Scientist: The target is the bacterial RNA polymerase sigma factor SigM, with this sequence: MTNEELQIKLAALSNGDKTAFEEIYKHLNKPMYTIILRITQDKALSEDILQEVFIKLYKSPPKPPIRKPRAYIFQIVRNLAIDSVRKRPQFADLKSIEDIVYLPTDDFSQKMDIDHAMKTLPLQECQIVSLRINGQLKFREIAGMMDIPLGTVLWKYQKAVGRLRSILSGGAI

The starting minibinder is: SRFSRAKLARALADMKELARSDDFKEFFRNLDEYDQRSFFREYLDYFDDDDDDDVDDDEFEEAYDAFMEYLA

Colleague: All the structures and binding effects here are computed predictions, not laboratory measurements.

Scientist: Could changing the binder's Tyr43 to Phe give it a tighter hold on the target?

Colleague: No, the predicted hold is looser. Tyr43, in the binder's third helix, rests against the target's Gly151 and Leu154. Phe keeps the ring and drops only the hydroxyl, yet the variant cannot be placed reliably on the target. The tyrosine shows no hydrogen bond to the target, so the contacts don't explain the loss.

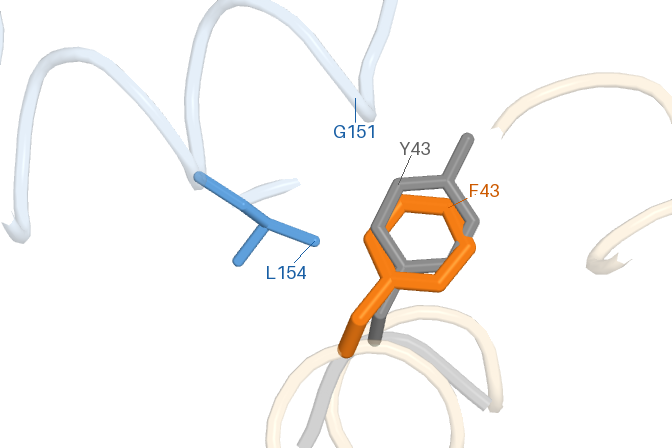
Tyr43 to Phe beside the target's Gly151 and Leu154, with the old side chain gray, the new one orange and target residues blue. Throughout, dashed lines are the polar contacts of just the one model drawn; the text counts only contacts that most of the models share.

Scientist: Would the Asp49 to Tyr variant hurt the binder's grip?

Colleague: Yes, it is predicted to weaken binding. Asp49 sits in a binder loop and forms a salt bridge with the target's Arg140. Tyrosine is bulky and uncharged, so it cannot make that bridge, which may be why no dependable binding position emerges.

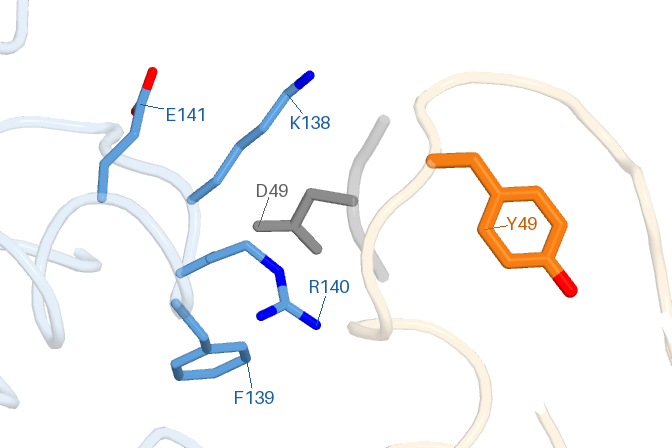
Asp49 to Tyr, laid onto the earlier design's pose, near the target's Lys138, Phe139, Arg140 and Glu141.

Scientist: How would you rate Phe24 to Ile for affinity: positive, negative or null?

Colleague: Negative, the predictions say. Phe24, in the binder's second helix, lies against the target's Trp155. With isoleucine, the arrangement of the complex becomes uncertain. A shorter, branched side chain probably covers the broad tryptophan ring less well than a flat aromatic one.

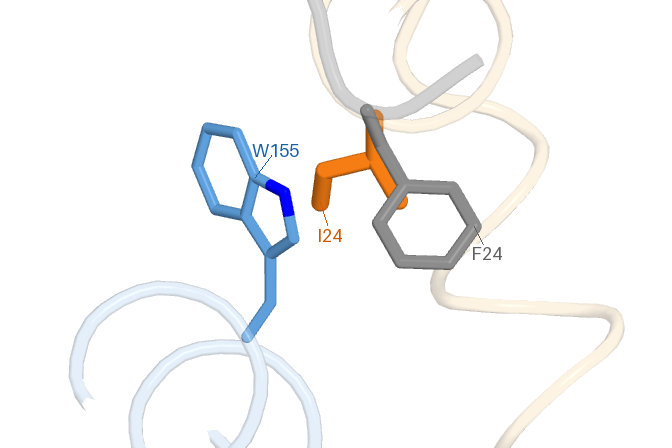
Phe24 to Ile next to the target's Trp155.

Scientist: Is Asp49 to Ser likely to be harmful to binding?

Colleague: Yes, it is expected to be harmful, and again the binder has no clear placement. Serine is small and polar, but like tyrosine it lacks the charge to pair with the target's Arg140. That points to lost charge, more than added bulk, as the shared problem.

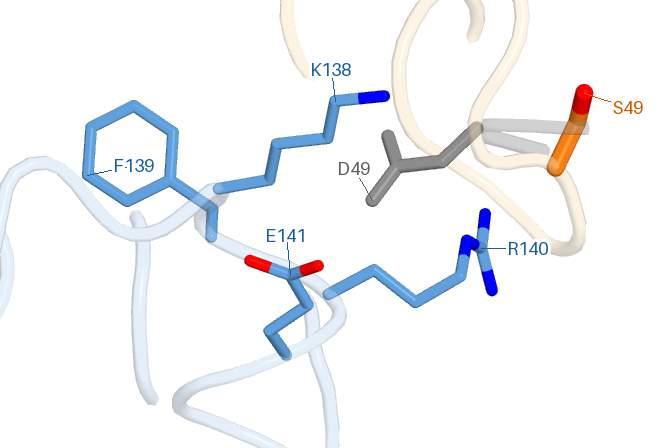
Asp49 to Ser near the target's Lys138, Phe139, Arg140 and Glu141.

Scientist: Could Phe27 to Trp tighten the hold?

Colleague: Yes, the predicted hold is much tighter. Phe27, in the second helix, touches the target's Trp155, Gln158 and Lys159, and tryptophan keeps those same partners. Its larger double ring plausibly covers more of Trp155 and the carbon stretches of the other two side chains. This becomes the working design.

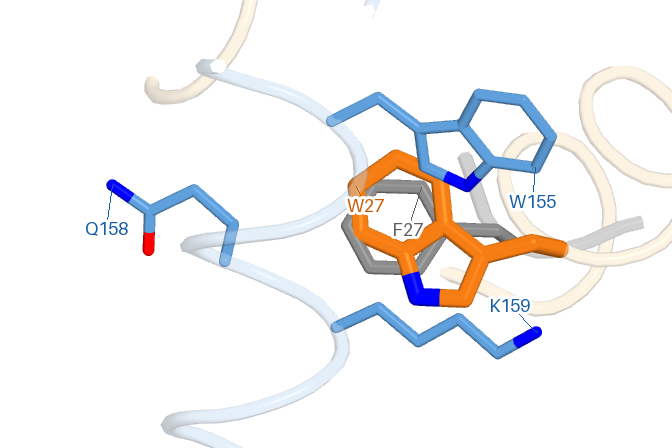
Phe27 to Trp against the target's Trp155, Gln158 and Lys159.

Scientist: With Trp27 in place, would Phe24 to Arg hurt the grip?

Colleague: Yes, modelled binding is far weaker. The phenyl ring that met the target's Trp155 is gone, and the complex can no longer be modelled with confidence. Arginine can stack on tryptophan in some settings, but a flexible, charged chain seems a poor replacement for this nonpolar ring.

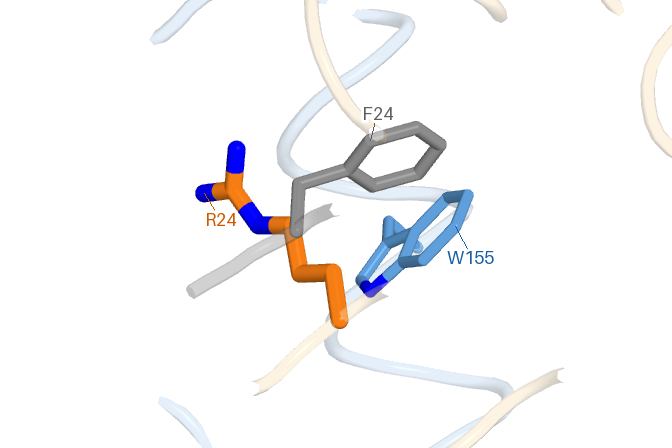
Phe24 to Arg beside the target's Trp155.

Scientist: Is Phe39 to Leu positive, negative or null for affinity?

Colleague: Most likely negative, going by the predictions. From the third helix, Phe39 reaches the target's Leu154, Trp155 and Gln158. Leucine keeps only Gln158, adding a backbone hydrogen bond to it. Elsewhere, the binder's Tyr46 loses a hydrogen bond it makes to the target's Arg132 in the working design, and Asp49 leaves Arg140 for Arg132, Lys138 and the backbone of Phe139. The new polar contacts apparently don't make up for what is lost.

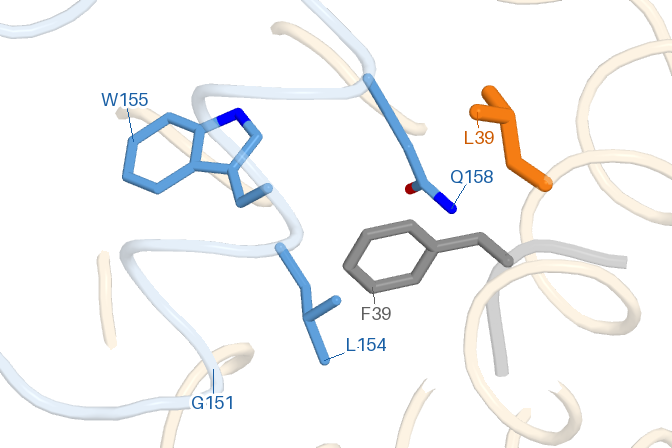
Phe39 to Leu near the target's Gly151, Leu154, Trp155 and Gln158.

Scientist: Is Tyr46 to Leu likely to do harm?

Colleague: Yes, the predicted harm is large. Besides its hydrogen bond to the target's Arg132, Tyr46 in the third helix leans on Phe139 and Leu154. Leucine has neither the hydroxyl nor the ring's reach, and the variant has no trustworthy placement. Either loss could matter.

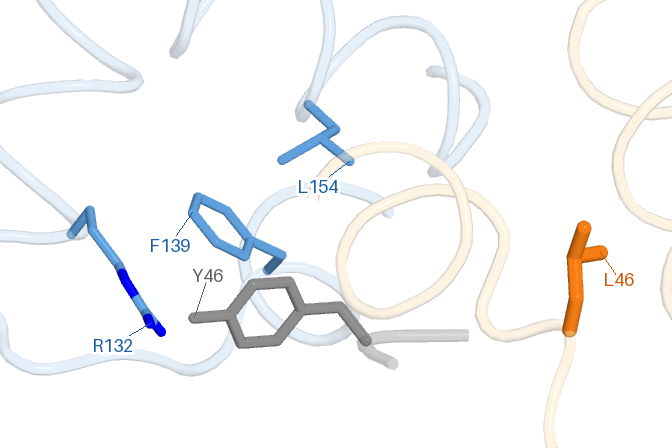
Tyr46 to Leu, laid onto the earlier design's pose, with the target's Arg132, Phe139 and Leu154.

Scientist: Could Leu18 to Gln together with Glu42 to Gln give a tighter hold?

Colleague: No, the computed hold is much looser. In the first helix, Gln18 still touches the target's Gly151 and Trp155, as leucine did. In the third, Gln42 keeps glutamate's hydrogen bond to Gln158. However, the binder's Phe39 loses Leu154, Tyr46 loses its bond to Arg132, and Asp49 sits less snugly against Arg140. A polar amide may suit the surface around Trp155 poorly, but neither substitution can be blamed alone.

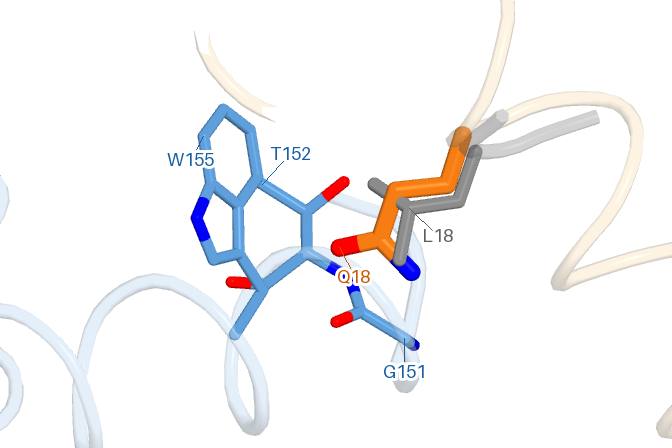
Leu18 to Gln beside the target's Gly151, Thr152 and Trp155.

Scientist: Would combining Phe39 to Leu with Phe47 to Met hurt the grip?

Colleague: Yes, predicted binding weakens greatly. Leu39 again gives up the target's Leu154 and Trp155, keeping Gln158. Further along the third helix, Met47 touches Leu150, but the backbone hydrogen bond from Phe47 to Arg140 is gone. The drop is larger than with Leu39 alone, which suggests methionine adds a cost, at least in this combination.

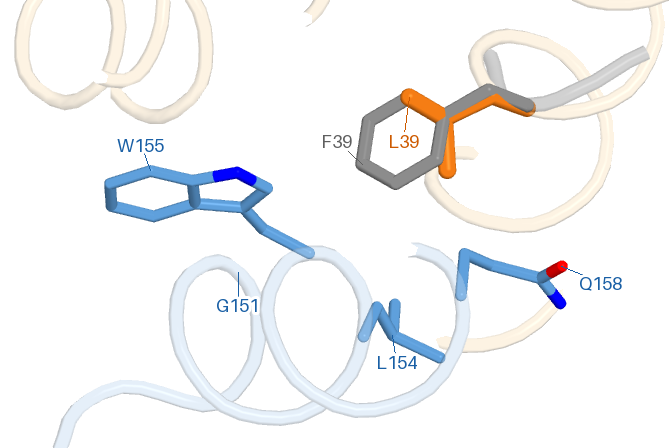
Phe39 to Leu, from the design that also carries Met47, with the target's Gly151, Leu154, Trp155 and Gln158.

Scientist: How do you rate Glu42 to Ile plus Asp49 to Glu?

Colleague: Positive for predicted affinity. Ile42 trades the hydrogen bond to the target's Gln158 for nonpolar contact with it. Glu49 stays acidic but leaves Arg140, forming a salt bridge with Arg132, resting against Lys138 and hydrogen bonding to the backbone of Phe139. The binder's Asp50 gains a salt bridge with Lys138, while Tyr46 loses its bond to Arg132.

The longer acid may reach this basic patch more comfortably, though the credit cannot be divided between the substitutions. Both join Trp27 in the working design.

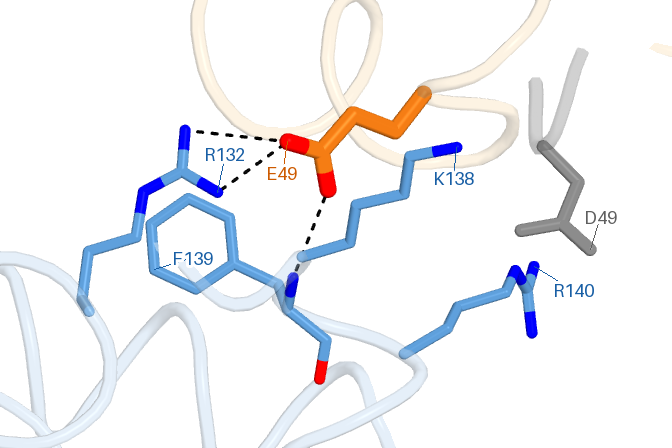
Asp49 to Glu, with the old binder laid onto the new pose, among the target's Arg132, Lys138, Phe139 and Arg140.

Scientist: Is Ile42 to Leu likely to be harmful?

Colleague: No, it is predicted to be about neutral. Leucine meets the target's Gln158 as isoleucine does, so the branching of this nonpolar side chain seems to matter little. The working design keeps Ile42.

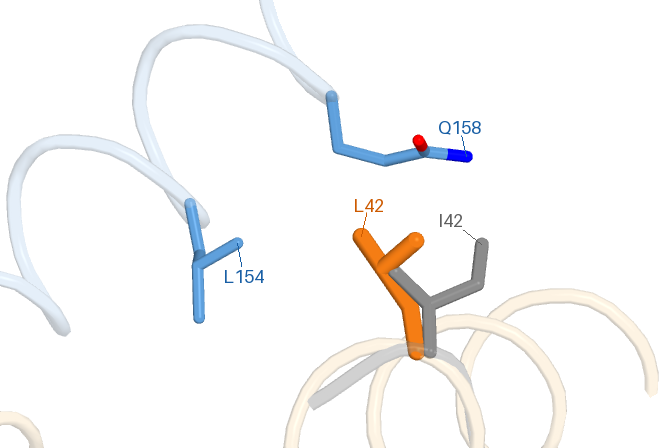
Ile42 to Leu near the target's Leu154 and Gln158.

Scientist: Could Phe24 to Leu give a tighter hold?

Colleague: No, a far looser one is predicted. Leucine still touches the target's Trp155, so the contacts alone don't explain the drop. Taken with isoleucine and arginine at this position, it suggests that the flat aromatic ring matters, beyond simply being nonpolar.

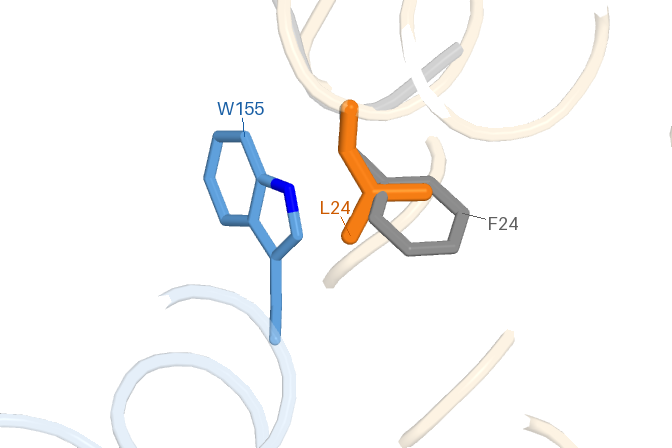
Phe24 to Leu against the target's Trp155.

Scientist: Would Tyr46 to Val hurt the grip?

Colleague: Yes, it should weaken binding, according to the predictions. Valine keeps the target's Phe139 but touches Leu150 in place of Leu154. The binder's Ile42 also loses Gln158, and Glu49 loses its hydrogen bond to the Phe139 backbone. Tyr46 has no bond to Arg132 in this working design, so the ring's size and shape are the likelier loss, which fits the leucine result too.

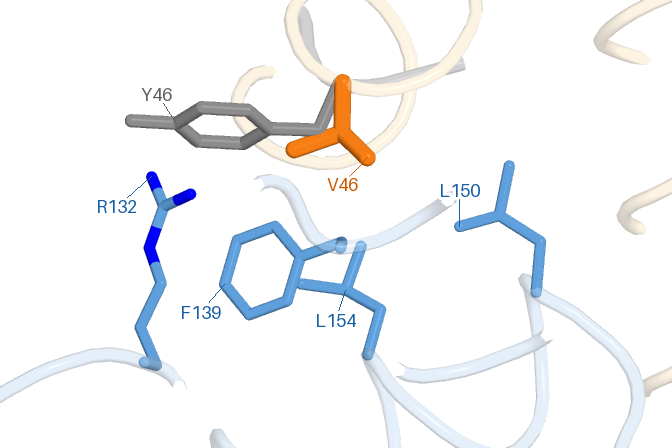
Tyr46 to Val with the target's Arg132, Phe139, Leu150 and Leu154.

Scientist: On the current working design, is Tyr43 to Phe positive, negative or null?

Colleague: Positive, by prediction, and it is carried forward. Phenylalanine keeps tyrosine's contacts with the target's Gly151 and Leu154, and this nonpolar spot may favor a ring without a hydroxyl. Yet the same substitution set back the starting design, which lacked Trp27, Ile42 and Glu49. Its effect seems to depend on the rest of the binder, and the contacts don't show why.

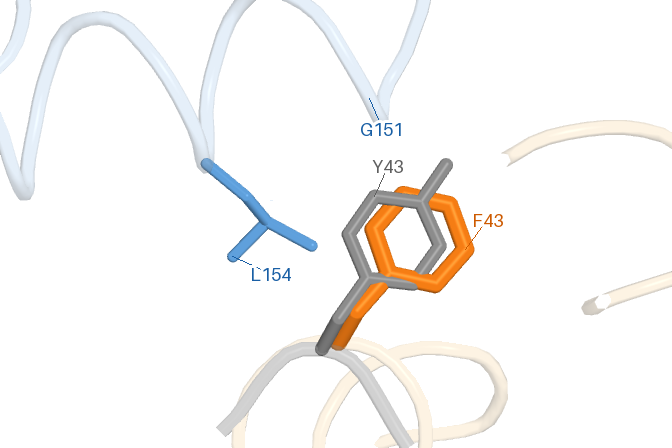
Tyr43 to Phe in the later working design, beside the target's Gly151 and Leu154.

Scientist: Which design is best overall?

Colleague: The one combining Trp27, Ile42, Phe43 and Glu49. It is predicted to bind far better than the start, with a confidently modelled interface. Its sequence is: SRFSRAKLARALADMKELARSDDFKEWFRNLDEYDQRSFFRIFLDYFDEDDDDDVDDDEFEEAYDAFMEYLA

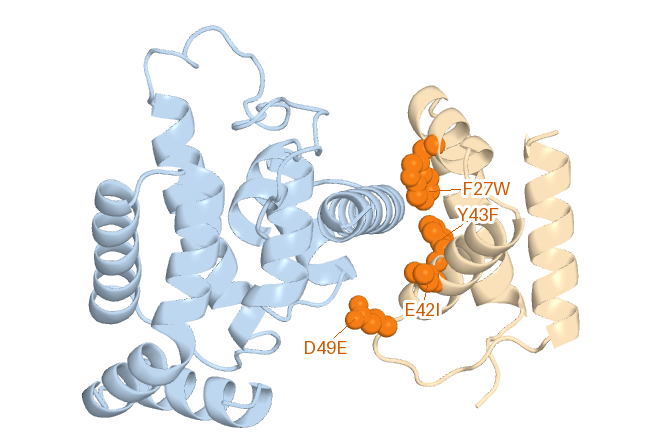
The whole final complex, with the target pale blue, the binder pale orange and the side chains that differ from the start as orange spheres.

Scientist: So what does this target want from a binder?

Colleague: The predictions favor aromatic cover on the target helix carrying Gly151, Leu154, Trp155 and Gln158. On the binder, that means Trp27, Phe24 and Phe39 around Trp155, with Leu18 and Asp23 alongside, and Tyr46 spanning the target's Phe139 and Leu154. Phe43 is favored only with the other retained substitutions present. Position 42 takes Ile or Leu about equally, and Phe47 supplies a backbone hydrogen bond to Arg140. In the loop, the predictions favor an acid at 49, which with Asp50 meets the target's Arg132 and Lys138.

They argue against replacing the rings at 24, 39 or 46 with aliphatic side chains, putting arginine at 24, or removing the charge at 49. Gln18 and Met47 are also suspect, though each appears only alongside another substitution.